The target is an HTH tetR-type domain-containing protein from Rhodobacterales.

Target sequence: MSLVEKKKRARTKAEKTDRRSFILSEAREMIDESGFDGVTMAGLAKRAGLAKGTLYLYVKTKEELFAQLFVEALTEYVSAVIPYLEDDAALIDAMMREAQAVPLFLPLMARLTTIIEANLSEETLIATKRAVGGEGMRLATEMAVARAMGSTEAFELVHALVVALQGAAQLAVPRPAFFDDLPEDVRGIYEQSNAEVAFTTTARLILKGAQ

Starting minibinder sequence: SRELREVKEALRRANEFHFSVVMFEFEVRDEYGNNGEYREIYEELMEVIKEIKEPVLRIIGELVEKLKALQ

Structure prediction before any mutation:
Amino acid sequence: MSLVEKKKRARTKAEKTDRRSFILSEAREMIDESGFDGVTMAGLAKRAGLAKGTLYLYVKTKEELFAQLFVEALTEYVSAVIPYLEDDAALIDAMMREAQAVPLFLPLMARLTTIIEANLSEETLIATKRAVGGEGMRLATEMAVARAMGSTEAFELVHALVVALQGAAQLAVPRPAFFDDLPEDVRGIYEQSNAEVAFTTTARLILKGAQ
Amino acid sequence: SRELREVKEALRRANEFHFSVVMFEFEVRDEYGNNGEYREIYEELMEVIKEIKEPVLRIIGELVEKLKALQ
Repeated sequence: MSLVEKKKRARTKAEKTDRRSFILSEAREMIDESGFDGVTMAGLAKRAGLAKGTLYLYVKTKEELFAQLFVEALTEYVSAVIPYLEDDAALIDAMMREAQAVPLFLPLMARLTTIIEANLSEETLIATKRAVGGEGMRLATEMAVARAMGSTEAFELVHALVVALQGAAQLAVPRPAFFDDLPEDVRGIYEQSNAEVAFTTTARLILKGAQ
Repeated sequence: SRELREVKEALRRANEFHFSVVMFEFEVRDEYGNNGEYREIYEELMEVIKEIKEPVLRIIGELVEKLKALQ
């Protein structure tokens, strides 16, 4: 293979990789700028510089887009948490730290059941549930090894911690635009009722109960 | 130690196998569980699945006890 042919191949592969990554990146920015309700497939196509038909080859509805974004975020999240499974304090810290660090993870988790999954086609829902379940099983497998636990016990522990995290995700919703105009006592309630406190408290109780 | 790593890997593989059997069980229920035409096939597959799961879970329990003893 000539040097010219090698460079041509590299550009073509980079262009394909860049397109998928670019579409998802633009979707994340749309959500950051306009919230989940502001996302439209036409708007995404425009931002990505793609004809609507070309975008359709990758994703057909905004709920499918959100499901794809969540599965990618979940895979990244699980991988980031796996090194910290042996110690209760390290696990709690990693689960909350990585949930905040992985882009859109908490906001998507907060919307997963009631908004995203509720509006998916049957085929997409099945695929999404299998992908999410697979990540749960991957985390449970590593939990079982890390803590010398049986398969069922490990899965139950992971499920309980994920439920706690899903609950905490409801508290991670961005503050309203008028937050600074709210009375001080109301702002204080917002600041005391947050995802980190809710998850940490609940996870600590779960892990003590699993001893 | 080498033994500790080997037991951990065995436990990981056994746990992964158990979950794959559970996933197959769900597929069998979905494909055959609601159609009386396939009742005999369904019941036979579910019995084989049960016969696989029981010893796999027993082996997992043994590996867990061995892992605890090594730590």

All structures and outcomes below come from computational prediction, not measurement, and real binding may differ.

The first variant combined S20A, M23I and E44A in the binder and was superior to the starting design by the score. Only position 23, on the first helix, had a steady contact: methionine lay against the target's M137, and isoleucine kept that contact with a shorter, less flexible side chain. Positions 20 and 44 had no lasting contact before or after, although alanine generally favors a helix. Either effect might have helped, but the credit could not be divided. The variant became the reference, with all three mutations carried forward.

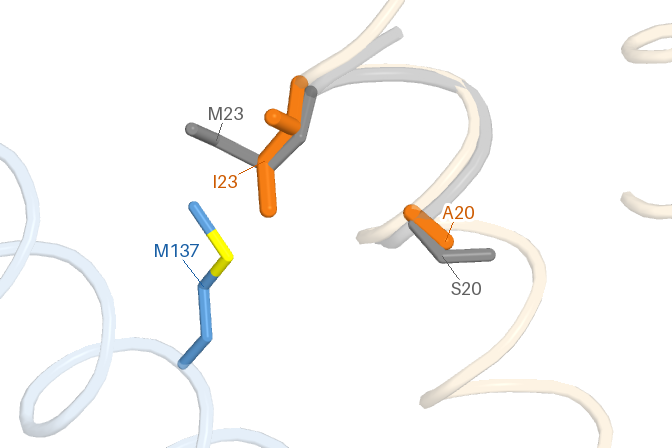
M23I and S20A with the target's M137, showing old side chains in gray, new ones in orange and target residues in blue. Only one of the repeated predictions is pictured each time, with dashes for its possible hydrogen bonds; the description keeps to bonds found in a majority of the models.

Adding R13E and V21I, both on the first helix, was expected to enhance affinity. Neither position engaged the target with its old or new side chain, so the contacts did not explain the gain. The charge reversal or the slightly larger hydrophobic residue may have acted through the binder's own structure. Both mutations were kept in the new reference.

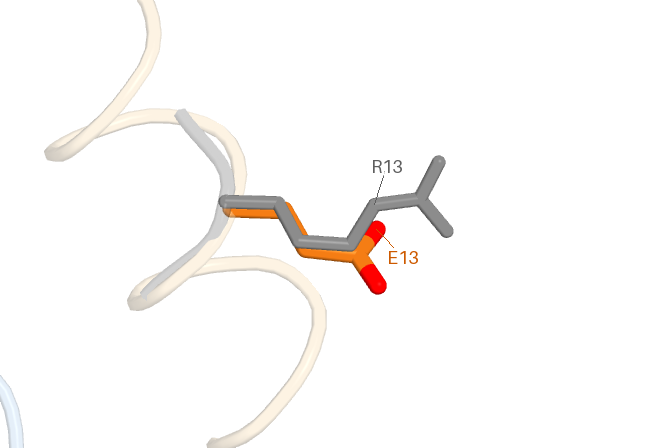
R13E on the binder, with no target residue near enough to be drawn.

R12L gave a far poorer predicted binder. In the reference, R12 reached from the first helix to lie against the target's T141 and V145 and form a salt bridge with E142. Arginine suits such a site because its long stem can cover nonpolar atoms while its charged tip meets an acid. Leucine has neither the reach nor the charge, which probably explains why the variant could not be placed reliably on the target. R12 was retained.

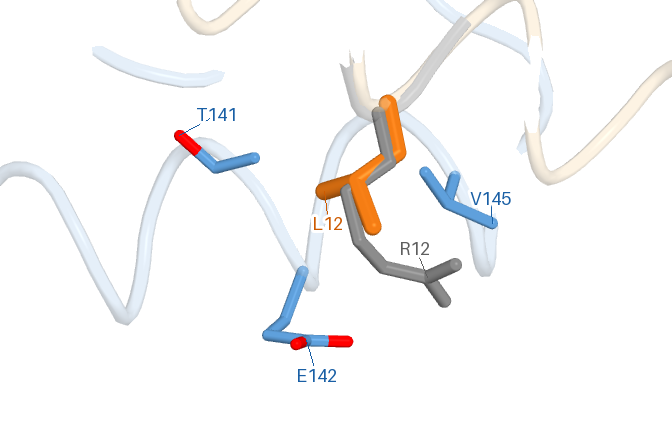
R12L beside the target's T141, E142 and V145.

K53Q, on the second helix, left predicted affinity essentially unchanged. Neither lysine nor glutamine held a contact with the target there. Elsewhere, the binder's R12 gained packing against the target's E142, and its H18 against S151, but these small shifts brought no evident benefit. The reference stayed the same.

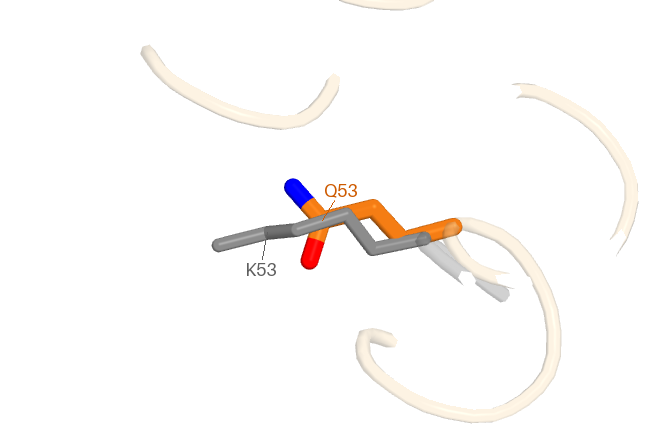
K53Q on the binder, with no target residue within drawing range.

With R12F, the design was markedly inferior by the score. The phenylalanine ring rested on the target's T141, E142 and V145, but it could not make the salt bridge. The binder's N15 also switched its hydrogen bond from the target's T141 to S151, while E16 lost touch with T141 and H18 settled against S151. Together with R12L, this suggested that covering the patch was no substitute for pairing with its negative charge. The mutation was dropped.

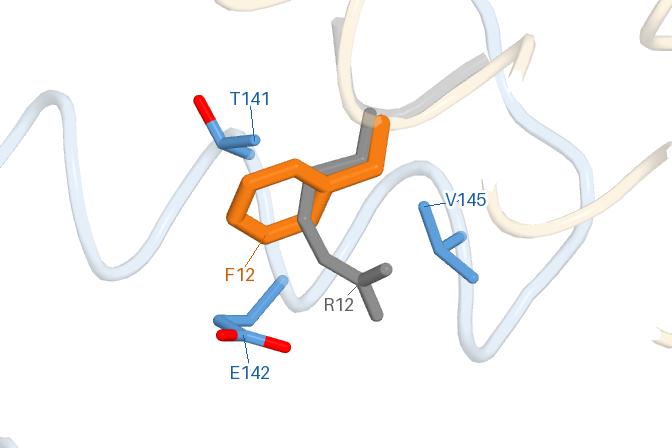
R12F with T141, E142 and V145 of the target.

The pair L11F and K68E was expected to reduce affinity sharply. The binder's L11, on the first helix, had packed against the target's V145, while K68, near the end of the second helix, had rested on A148. The variant had no dependable bound arrangement from which to read new contacts. A bulky ring at one site or a reversed charge at the other could have been responsible, and neither was kept.

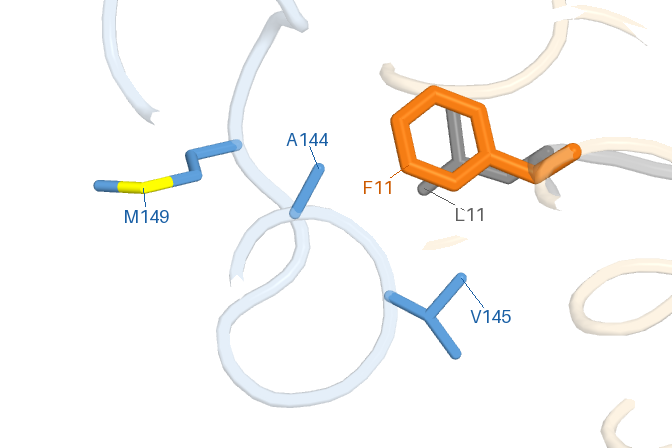
L11F near the target's A144, V145 and M149.

A variant carrying L11G, N15L and H18Y was a much poorer predicted binder. These residues ran along one face of the binder's first helix, where L11 had covered the target's V145, N15 had touched T141 and S151 and hydrogen-bonded to T141, and H18 had hydrogen-bonded to S151. Glycine removed a side chain and tends to loosen helices, leucine removed a polar group, and tyrosine moved one farther out. The position of the binder became uncertain, and with so much altered, no single mutation could be blamed. All three were discarded.

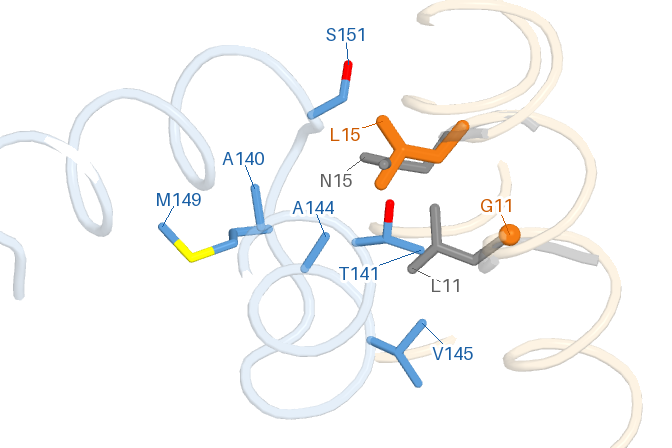
N15L and L11G, with the variant overlaid on the reference's pose, among the target's A140, T141, A144, V145, M149 and S151.

Combining L11F with L57I proved far inferior to the reference by the score. L57, on the binder's second helix, had only grazed the target's S151, whereas L11 had a steady contact with V145. Again no trustworthy complex emerged. Two such results sharing L11F cast suspicion on the aromatic ring, although each included another mutation. The reference was unchanged.

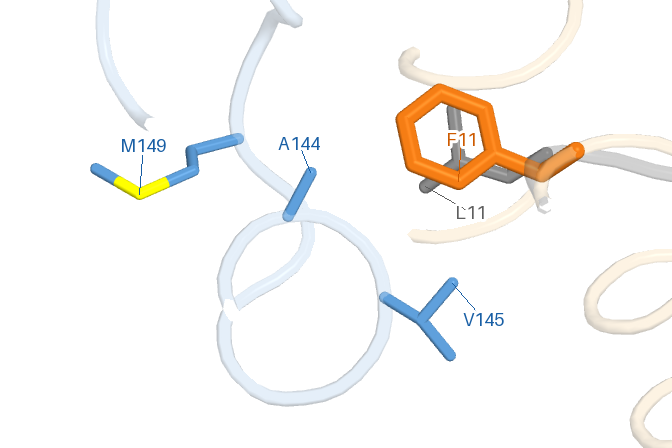
L11F and the neighboring target residues A144, V145 and M149.

F19L on its own was expected to cause a large loss of affinity. F19 projected from the binder's first helix onto a mostly nonpolar patch formed by the target's M137, A140, S151 and F155. Leucine is also hydrophobic, but it is smaller and lacks a flat aromatic face, and the variant found no convincing placement. The ring was probably needed to span this patch and meet the target's F155, so F19 stayed.

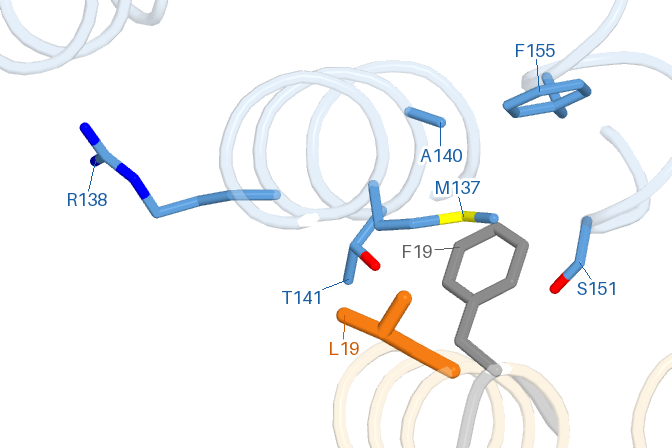
F19L surrounded by the target's M137, R138, A140, T141, S151 and F155.

K8R, V64H and K68H together made a substantially poorer predicted binder. On the binder's first helix, K8 had leaned on the target's V145. On the second, V64 had packed against A148 and M149 in a target loop, with K68 also touching A148. The new contacts were too uncertain to interpret. A larger, polar histidine may have fitted badly into valine's nonpolar site, but the other mutations could have contributed. None was carried forward.

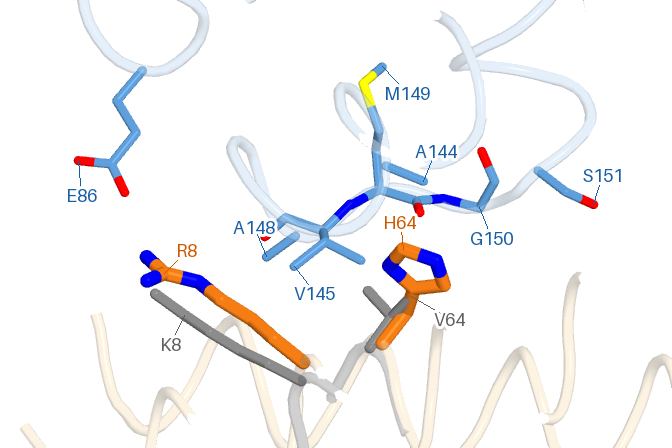
V64H and K8R, with the variant superimposed on the reference's pose, near the target's E86, A144, V145, A148, M149, G150 and S151.

Tested alone, N15L was inferior by the score. Leucine kept asparagine's packing against the target's T141 and S151 and also reached A144, but it could not hydrogen-bond to T141. Its neighbors on the binder shifted: R12 moved off the target's V145 and packed on E142, F19 picked up T141, E16 lost T141, and H18 lost its hydrogen bond to S151. A bulkier, wholly nonpolar side chain seemed to unsettle the surrounding contacts, and it was not adopted.

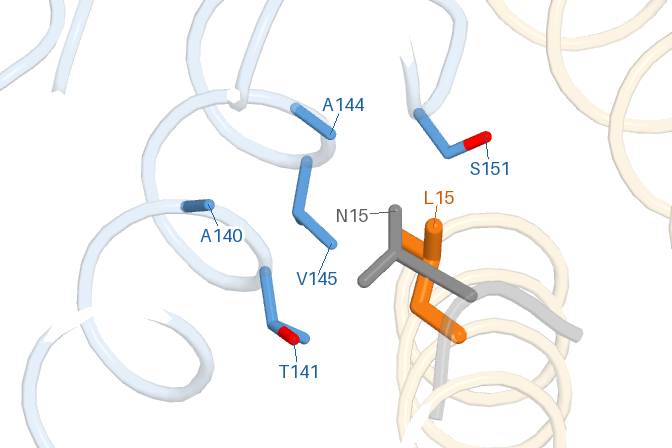
N15L among the target's A140, T141, A144, V145 and S151.

I23T with L67I was expected to reduce affinity greatly. At binder position 23, the smaller, polar threonine only brushed the target's M137, against which isoleucine had packed. At position 67, on the second helix, isoleucine preserved leucine's contact with the target's A148, and elsewhere H18 gained packing on S151. The loss of nonpolar cover over M137 was the likelier cause, though the mutations were not separated. Both were set aside.

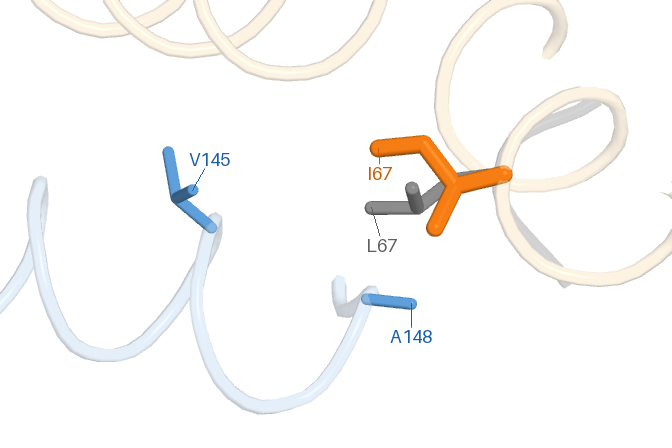
L67I next to the target's V145 and A148.

The variant with R12Y and H18Q was a far poorer predicted binder. Tyrosine removed the charge that had paired with the target's E142, and glutamine replaced the histidine that had hydrogen-bonded to S151. No reliable binding mode was found. The result agreed with the other uncharged replacements of R12, leaving the effect of H18Q itself unknown. The reference remained in place.

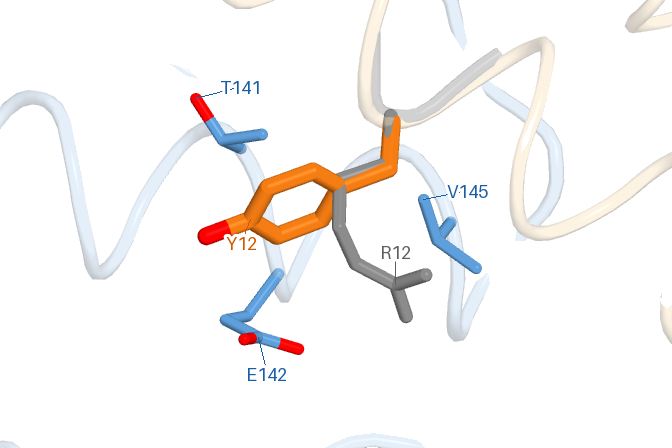
R12Y facing the target's T141, E142 and V145.

By the score, L11Y was strongly inferior. Tyrosine kept leucine's contact with the target's V145, extended to A144 and hydrogen-bonded to the backbone of M149. However, the binder's N15 and F19 stopped packing on the target's S151 and E16 left T141, although N15 gained a hydrogen bond to S151 and R12 packed on E142. As the L11F variants had hinted, a ring here may have been too large to let the rest of the helix sit properly, whatever new contacts it made. L11 was retained.

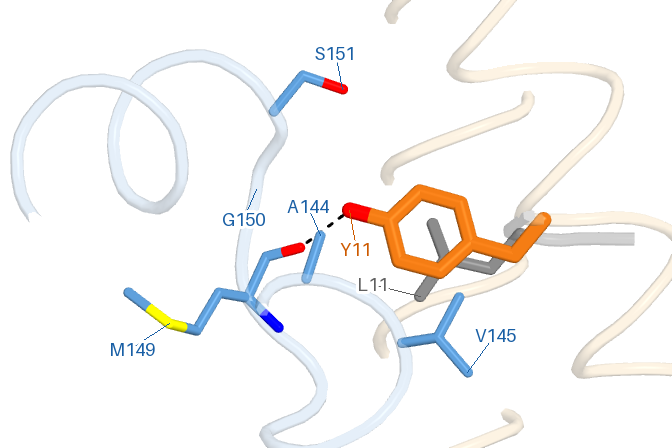
L11Y with the target's A144, V145, M149, G150 and S151.

V48I made no appreciable difference to expected affinity. This position on the binder's second helix had no stable contact with the target as either valine or isoleucine. The binder's N15 gained a hydrogen bond to the target's S151 and H18 packed against the same serine, again without a clear benefit. The mutation was not taken up.

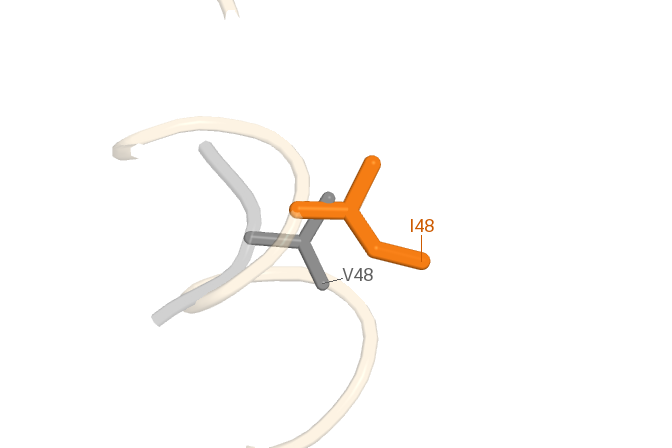
V48I on the binder, with no target residue close enough to appear.

N15T produced a better predicted binder. Threonine kept the packing against the target's T141 and S151 but gave up asparagine's hydrogen bond to T141, so that bond was evidently dispensable. The binder's H18 kept its hydrogen bond to S151 and also packed against it, although that packing had appeared in variants with no gain. Set beside N15L, the result suggested that the site preferred a compact, partly polar residue that left its neighbors in place. This variant became the reference.

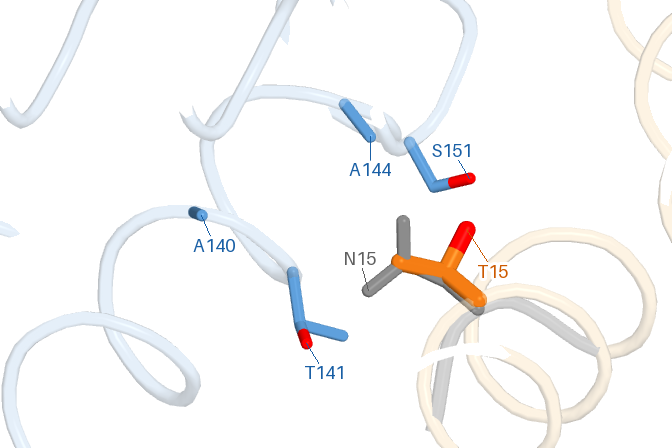
N15T beside the target's A140, T141, A144 and S151.

L67V was about level with the new reference by the score. Valine touched the target's A148 just as leucine had, suggesting that this contact tolerated a smaller aliphatic residue. That also made I23T the more plausible cause of the earlier loss alongside L67I. The reference kept L67.

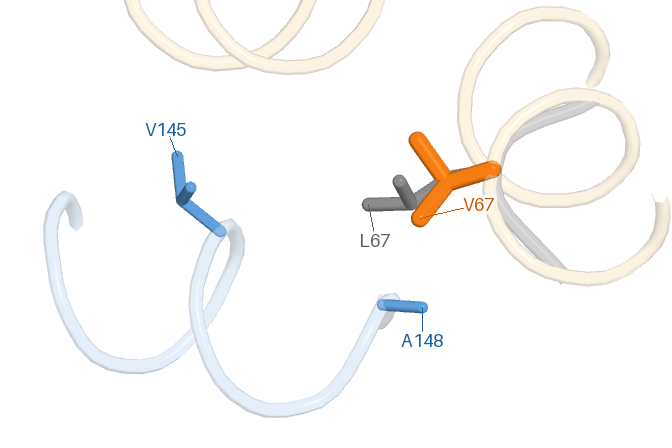
L67V near the target's V145 and A148.

The best design overall was the N15T variant, which also carried R13E, S20A, V21I, M23I and E44A. It was a far better predicted binder than the starting design, and its interface was modelled with confidence.

Final sequence: SRELREVKEALREATEFHFAIVIFEFEVRDEYGNNGEYREIYEALMEVIKEIKEPVLRIIGELVEKLKALQ

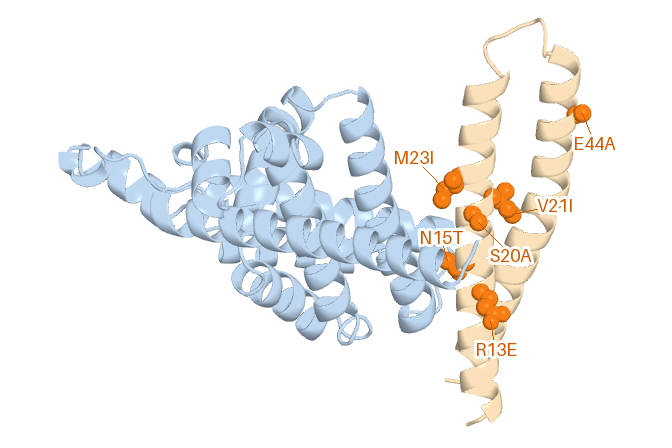
The whole final complex, with the target in pale blue, the binder in pale orange and side chains that differ from the start as orange spheres.

For this target, the predictions favor a binder whose first helix carries most of the interface. They favor arginine at position 12 to pair with the target's E142 while covering T141 and V145, and phenylalanine at 19 to span M137, A140, S151 and F155. Leucine suits position 11 against the target's V145, compact threonine suits 15 between T141 and S151, and a hydrophobic residue such as isoleucine suits 23 against M137. The binder's H18 hydrogen-bonds to the target's S151, while K8 and E16 rest on V145 and T141, though none of these three was changed alone. On the second helix, the binder's I60, V64, L67 and K68 cover the target loop from A148 to G150, with valine also tolerated at 67.

The predictions argue against uncharged residues at binder position 12, aromatic rings at 11, and leucine at 15 or 19. Less certainly, they disfavor polar replacements at 23 and 64. Mutations away from the interface can help, but an extra contact is not in itself a sign of higher predicted affinity, especially when it comes at the expense of neighboring ones.